# Antibody design against a TonB-like protein

The target is a TonB-like protein from Rhodospirillaceae, possibly a single domain of it. The site covered a helix, neighbouring strands and loops, and stretches near both ends of the chain.

Target sequence: MDTNQQGTVLVRALVGTDGRPRDVRIWETSGFRLLDTAAEAAVRGWTFEPAYWNGRHTEAWVQVPVHFVLR

Starting antibody Fv: VH: QVQLLESGGKLVKPGGSLRLSCAASGFTFSSYSMIWIRQAPGKGLEWISYIFGGSDMAIYADSLMGRFTISRDNAKNSLYLQMNSLRTEDTAVYYCARDSLRFGGGFEDLLFDNHWGQGTLVTVSS VL: DIVMTQSPLSLPVTPGEPASISCRSSQSLLSILGYNLLEWYLQKPGQSPQLLIYLASNRASGVPDRFSGSGSGTDFTLKISRVEAEDAGVYYCMQSLMYPDTFGGGTKVEIK

Here is the predicted structure of the unmutated complex.
Amino acid sequence: MDTNQQGTVLVRALVGTDGRPRDVRIWETSGFRLLDTAAEAAVRGWTFEPAYWNGRHTEAWVQVPVHFVLR
Amino acid sequence: QVQLLESGGKLVKPGGSLRLSCAASGFTFSSYSMIWIRQAPGKGLEWISYIFGGSDMAIYADSLMGRFTISRDNAKNSLYLQMNSLRTEDTAVYYCARDSLRFGGGFEDLLFDNHWGQGTLVTVSS
Amino acid sequence: DIVMTQSPLSLPVTPGEPASISCRSSQSLLSILGYNLLEWYLQKPGQSPQLLIYLASNRASGVPDRFSGSGSGTDFTLKISRVEAEDAGVYYCMQSLMYPDTFGGGTKVEIK
């Protein structure tokens, strides 16, 4: 993806012990409603490496920048 | 089944303050962004502010920044608008609305779901 | 902010006749994802606004097929093929491409 700073959405996701996001939040807007909505939807479909604490996987928040390129 | 009910509108003197509420039911409130829109008597619609689901991040119309604060209480399924330093031009019916734009299961699955409350009248007058 | 300009401001219509409302934006509403972020709303007398059209051309749930939207970029049109008495009210276009969302000035459709 050719990066363009105009279309960046900062998303935070609470990653469950199975690596799936339990909660997804927009933390910084791109200024464009559709890009924010698309980034949230995309991150909800991702799989993450679960956090590890005291011999077990745990839930943890991760922060994900999502970049959109204007054409 | 989706219900949004605004309350708190009343007559207030210029320079005063007022807090509006919007009670939500029939949907998972915390999953949706919420919006305040107003309509001055005999005038058109004006977007005021937007609050994201989950994060409580907020965006405001430029002319209202600093005087109005949007907030939400997800445990109470409630949206709020705190209005300070009120002016006569703030006289309007205030609507809460649920953000209508969502992706369902992919980009081709865009969903629009239109829900506005009935509105609450704020009058700012001497 | 994106300025939305509607015309006409008032549109008296005889029942059964067509109606057409124009909306123009100060900049393109075509997103980088290929969607025109333009909505049409109807506010019937004494009611809150209700969504008619989203993404410029898609009818919202429960909206009769006599309503249609068209256009792309900066020029958009709402058409009612045969106006009924229940269609009276004020029609607004709205852009949802960029915050803040902005509305056109409204078009009052009156049944004669």

Numbering runs sequentially along each chain, and residues with no heavy-chain or light-chain label belong to the target. Every structure and outcome here was computed, not measured.

## Round 1

Arginine in place of heavy-chain Phe103, with glutamate in place of light-chain Ser96, was predicted to be damaging. The phenylalanine had covered Leu34, Thr37, Ala38 and Ala41 on the helix, and the serine had touched Arg33. The variant could not be placed reliably. Charge may suit that largely nonpolar helix face poorly, but either mutation could have been responsible. Neither was kept.

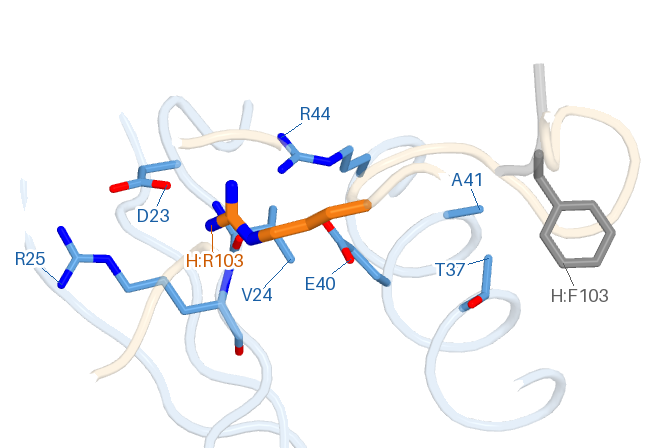
Arginine (orange) in place of heavy-chain Phe103 (gray), laid onto the earlier pose, with target residues including Thr37, Glu40 and Ala41 in blue. Throughout, dashed lines are the polar contacts of just the one model drawn; the text counts only contacts that most of the models share.

## Round 2

Valine in place of heavy-chain Phe52 and threonine in place of light-chain Ile32 were together predicted to be damaging. The original side chains had rested on Ile26 and Thr29, and on Leu35, Phe68 and Leu70, respectively. No dependable pose emerged, perhaps because both replacements offered less hydrophobic surface. The starting design stood.

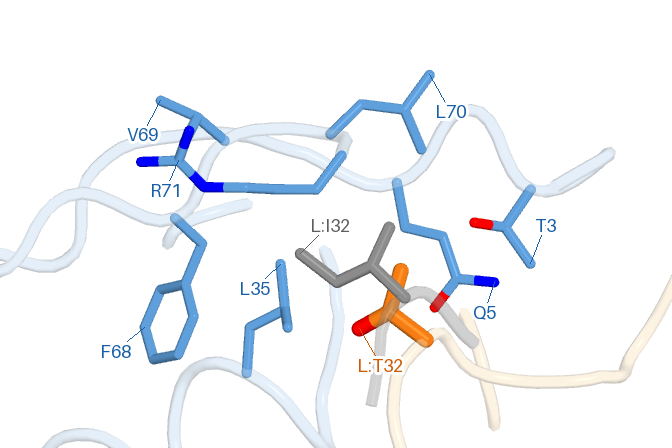
Threonine in place of light-chain Ile32, with Leu35, Phe68 and Leu70.

## Round 3

Arginine in place of heavy-chain Gly54, with methionine in place of heavy-chain Leu101, was predicted to be advantageous. The arginine kept the backbone hydrogen bond to Arg25, packed against that residue and formed a salt bridge with Asp23, though it approached the like-charged Arg44. The methionine retained Arg33 and Leu34 and reached Thr37. Either gain might have offset the light-chain packing lost on Leu35 and Phe68. This became the best design so far.

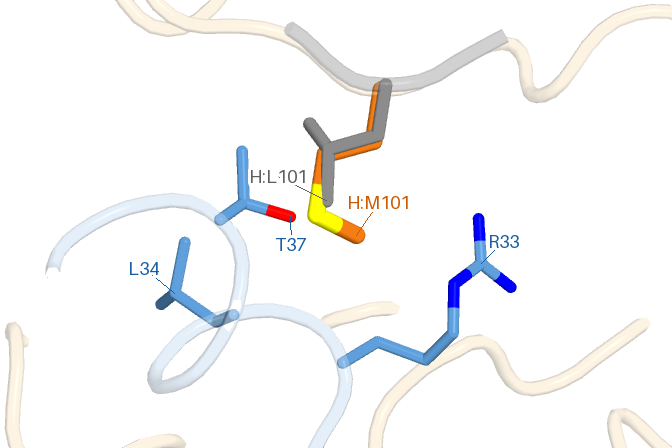
Methionine in place of heavy-chain Leu101, with Arg33, Leu34 and Thr37.

## Round 4

Leucine in place of heavy-chain Phe107 and tyrosine in place of light-chain Ser28 were predicted to be advantageous, and both were carried forward. The leucine held Ala38 but gave up Ala42, while the tyrosine lay against Met1, where serine had only grazed Asp2. The Asp23 salt bridge disappeared, but light-chain packing on Leu35 and Phe68 returned, which may explain the benefit.

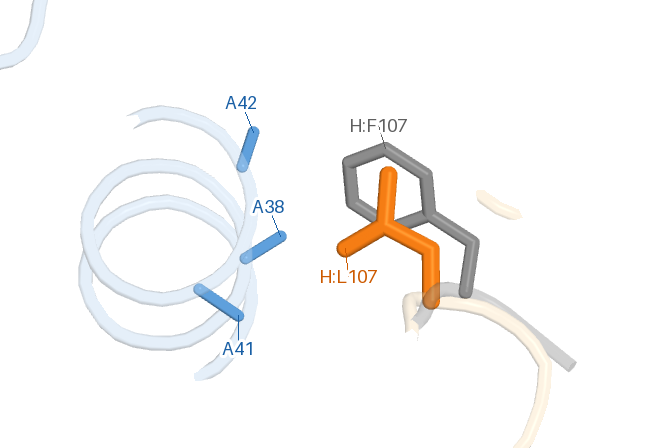
Leucine in place of heavy-chain Phe107, with Ala38, Ala41 and Ala42.

## Round 5

Glutamine in place of light-chain Met98 was predicted to be tolerated. Both side chains lay against Phe32, suggesting that this contact did not require a strictly nonpolar partner. With nothing gained, methionine stayed.

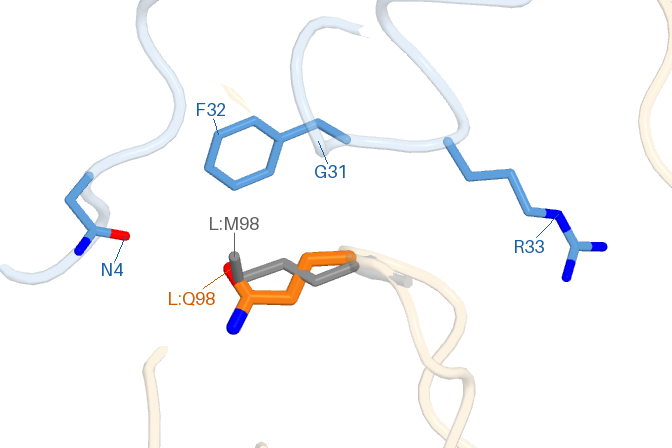
Glutamine in place of light-chain Met98, with Gly31, Phe32 and Arg33.

## Round 6

Glutamate in place of heavy-chain Ile59, with tryptophan in place of light-chain Tyr35, was predicted to be damaging. The glutamate largely lost isoleucine's contact with Thr29. The tryptophan still met Leu34, but light-chain Leu33 left Phe68. Thinner packing at either spot was a plausible cause, and the pair was dropped.

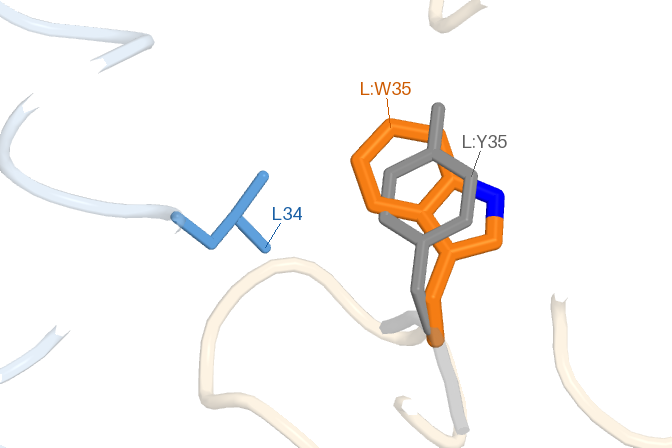
Tryptophan in place of light-chain Tyr35, with Leu34.

## Round 7

Threonine in place of light-chain Ile32, this time with aspartate in place of light-chain Leu37, was predicted to be damaging. Like isoleucine, the threonine hydrogen-bonded to Gln5 and touched Leu35 and Leu70. The aspartate scarcely reached Leu34, which leucine had covered, and heavy-chain Met101 lost Leu34 and Thr37. A charge beside the hydrophobic Leu34 was a likely liability, though it was not tested alone. Both mutations were discarded.

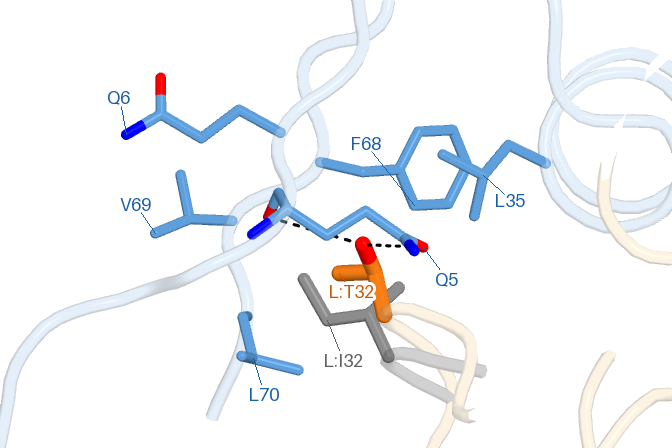
Threonine in place of light-chain Ile32, with Gln5, Leu35, Phe68 and Leu70.

## Round 8

Histidine in place of light-chain Leu30 was predicted to be tolerated. A backbone hydrogen bond to Gln5 faded to a marginal contact, while heavy-chain Arg54 regained its salt bridge with Asp23. These shifts may have cancelled out, and the best design so far was unchanged.

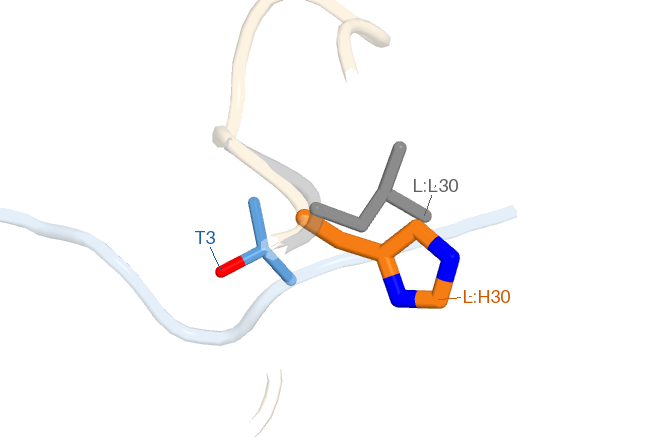
Histidine in place of light-chain Leu30, with Thr3.

## Round 9

Phenylalanine in place of both heavy-chain Met101 and light-chain Tyr99 was predicted to be tolerated. The heavy-chain ring kept Arg33 and Leu34 but not Thr37. The light-chain ring, lacking a hydroxyl, lost the hydrogen bond to Asp36, along with its Phe32 contact, yet preserved the backbone bond to Gly31. The hydroxyl thus appeared dispensable in this pairing, which was not adopted.

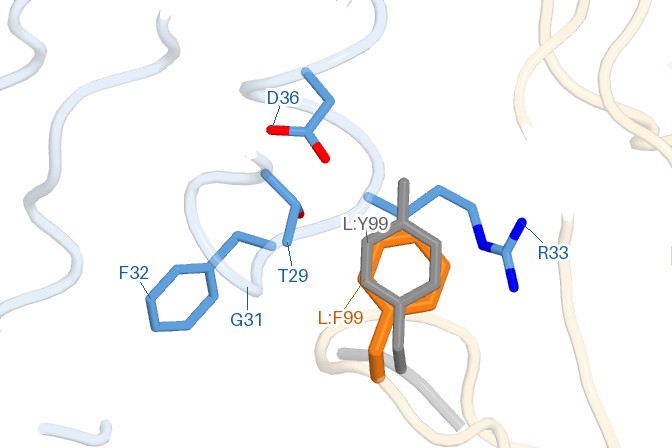
Phenylalanine in place of light-chain Tyr99, with Gly31, Arg33 and Asp36.

## Round 10

Aspartate in place of heavy-chain Ser31, leucine in place of heavy-chain Met57 and phenylalanine in place of light-chain Leu97 were jointly predicted to be advantageous. Heavy-chain position 31 had no lasting contact before or after. The leucine only brushed the target, whereas methionine had packed on Glu28 and Thr29. The phenylalanine maintained the Phe32 contact and the backbone bond to Arg33 but lost Gln5. Aromatic packing may have helped, though the contacts did not explain the gain. All three were kept.

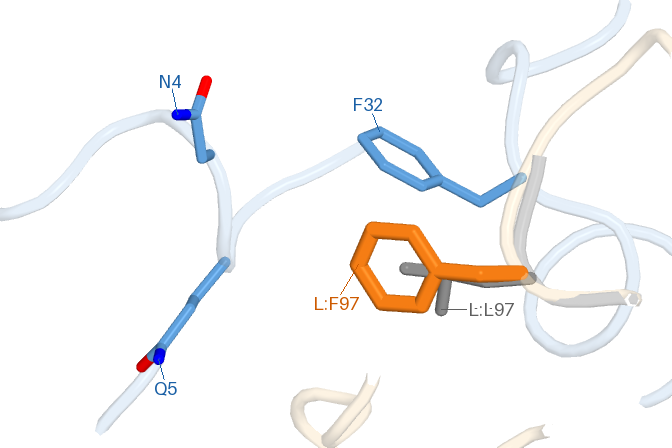
Phenylalanine in place of light-chain Leu97, with Asn4, Gln5 and Phe32.

## Round 11

Glycine in place of light-chain Phe97 was predicted to be damaging. The backbone bond to Arg33 survived, but packing on Phe32 vanished, and light-chain Ile32 slipped off Leu35 and Phe68. This lone mutation suggested that a substantial side chain mattered here, so phenylalanine remained.

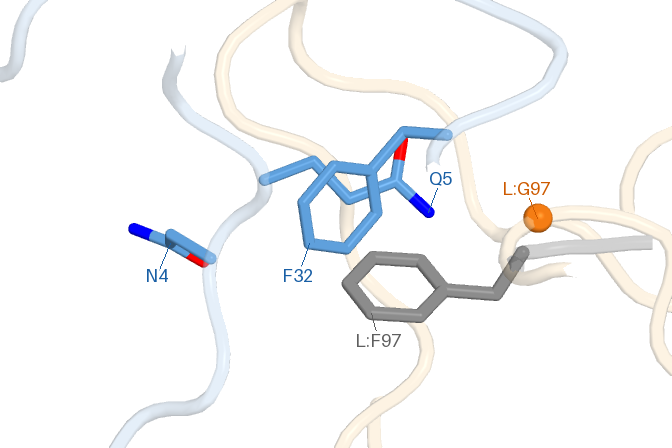
Glycine in place of light-chain Phe97, with Asn4, Gln5 and Phe32.

## Round 12

Isoleucine in place of light-chain Met98 was predicted to be tolerated, but was not retained. It met Phe32 just as methionine and glutamine had, again pointing to a permissive position.

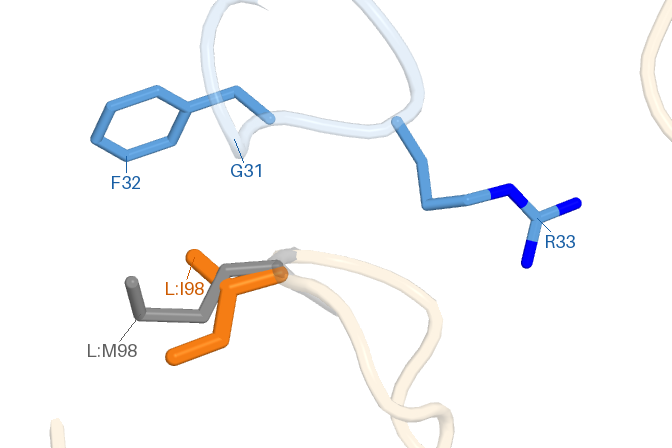
Isoleucine in place of light-chain Met98, with Gly31, Phe32 and Arg33.

## Round 13

Alanine in place of heavy-chain Gly53 was predicted to be advantageous and gave the new best design so far. Neither residue touched the target consistently. The adjacent heavy-chain Arg54 now packed on Asp23 and traded proximity to Arg44 for proximity to the charge of Arg25, while heavy-chain Ser55 lost its hydrogen bond to Ile26. The benefit was probably indirect, perhaps through a stiffer loop.

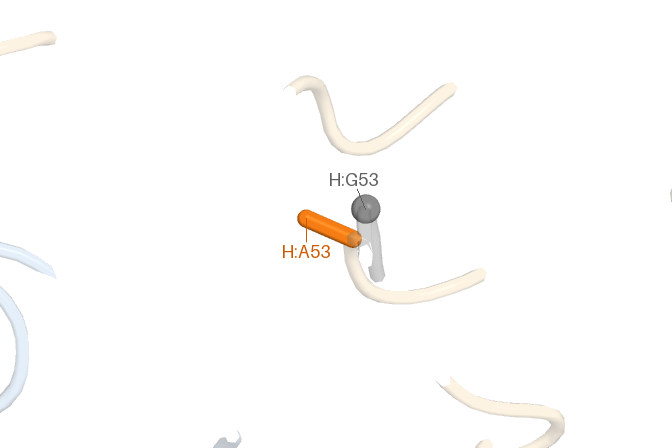
Alanine in place of heavy-chain Gly53, with no target residue near enough to draw.

## Round 14

Isoleucine in place of light-chain Leu33, with alanine in place of light-chain Asp101, was predicted to be damaging. The isoleucine held Leu34 and Leu35 but lost Phe68. The alanine removed a salt bridge to Arg33, plausibly the greater cost, although the effects were not separated. Neither was taken forward.

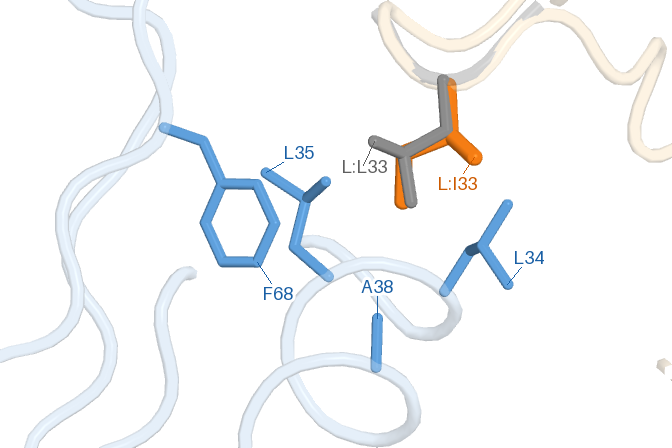
Isoleucine in place of light-chain Leu33, with Leu34, Leu35 and Phe68.

## Round 15

Leucine in place of heavy-chain Phe52 and phenylalanine in place of heavy-chain Leu107 were predicted to be severely damaging, and were rejected. The leucine kept Ile26 but lost Asp36, and heavy-chain Arg54 shifted from Asp23 toward Arg44. The restored phenylalanine added Ala42 to its Ala38 contact. Loss of the ring at heavy-chain position 52 would fit round 2 as well, but reversing a round 4 mutation may also have hurt.

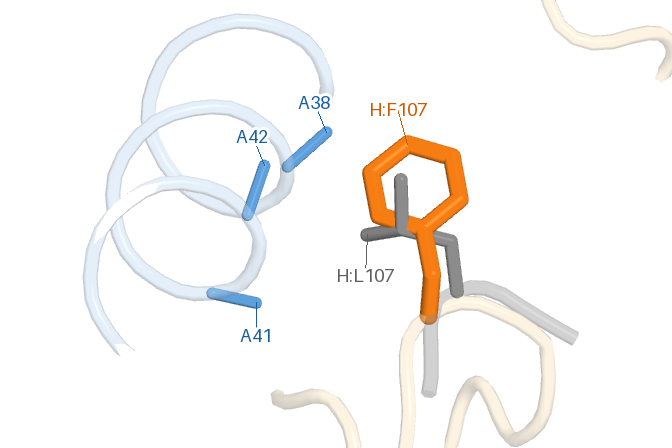
Phenylalanine in place of heavy-chain Leu107, with Ala38, Ala41 and Ala42.

## What the predictions favor

The overall best came from round 13 and combined the mutations of rounds 3, 4, 10 and 13. It was predicted to be far better than the start, with a confidently modelled interface.

Final design: VH: QVQLLESGGKLVKPGGSLRLSCAASGFTFSDYSMIWIRQAPGKGLEWISYIFARSDLAIYADSLMGRFTISRDNAKNSLYLQMNSLRTEDTAVYYCARDSMRFGGGLEDLLFDNHWGQGTLVTVSS VL: DIVMTQSPLSLPVTPGEPASISCRSSQYLLSILGYNLLEWYLQKPGQSPQLLIYLASNRASGVPDRFSGSGSGTDFTLKISRVEAEDAGVYYCMQSFMYPDTFGGGTKVEIK

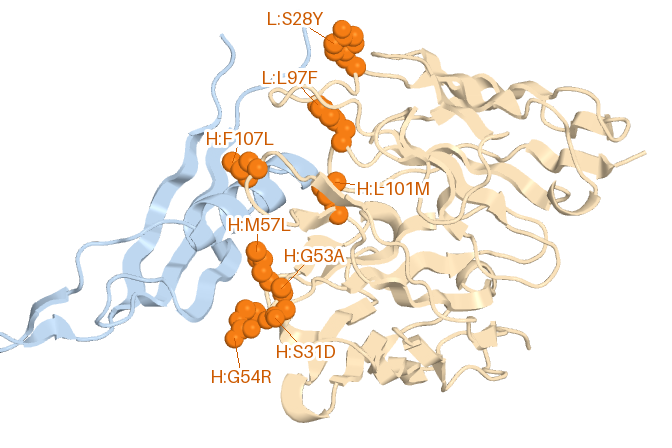
The final complex, with the target pale blue, the binder pale orange and side chains that differ from the start as orange spheres.

The predictions favored acidic partners for Arg33, supplied by heavy-chain Asp99 and light-chain Asp101, and backbone hydrogen bonds from light-chain positions 97 and 99 to Arg33 and Gly31. Around these they favored hydrophobic cover: heavy-chain Met101 and Phe103 and light-chain Leu37 on the helix around Leu34, light-chain Ile32 and Leu33 toward Phe68, and a bulky light-chain residue 97 against Phe32. On the strand side, the preferred design had heavy-chain Phe52 on Ile26, heavy-chain Ile59 on Thr29, and heavy-chain Ala53 beside an arginine reaching Asp23. Light-chain position 98 allowed variety.

The predictions argued against glycine at light-chain position 97. Less certainly, since these mutations came in pairs, they disfavored shrinking heavy-chain Phe52, removing an acid from beside Arg33, and putting charged or polar side chains where hydrophobic ones covered the target.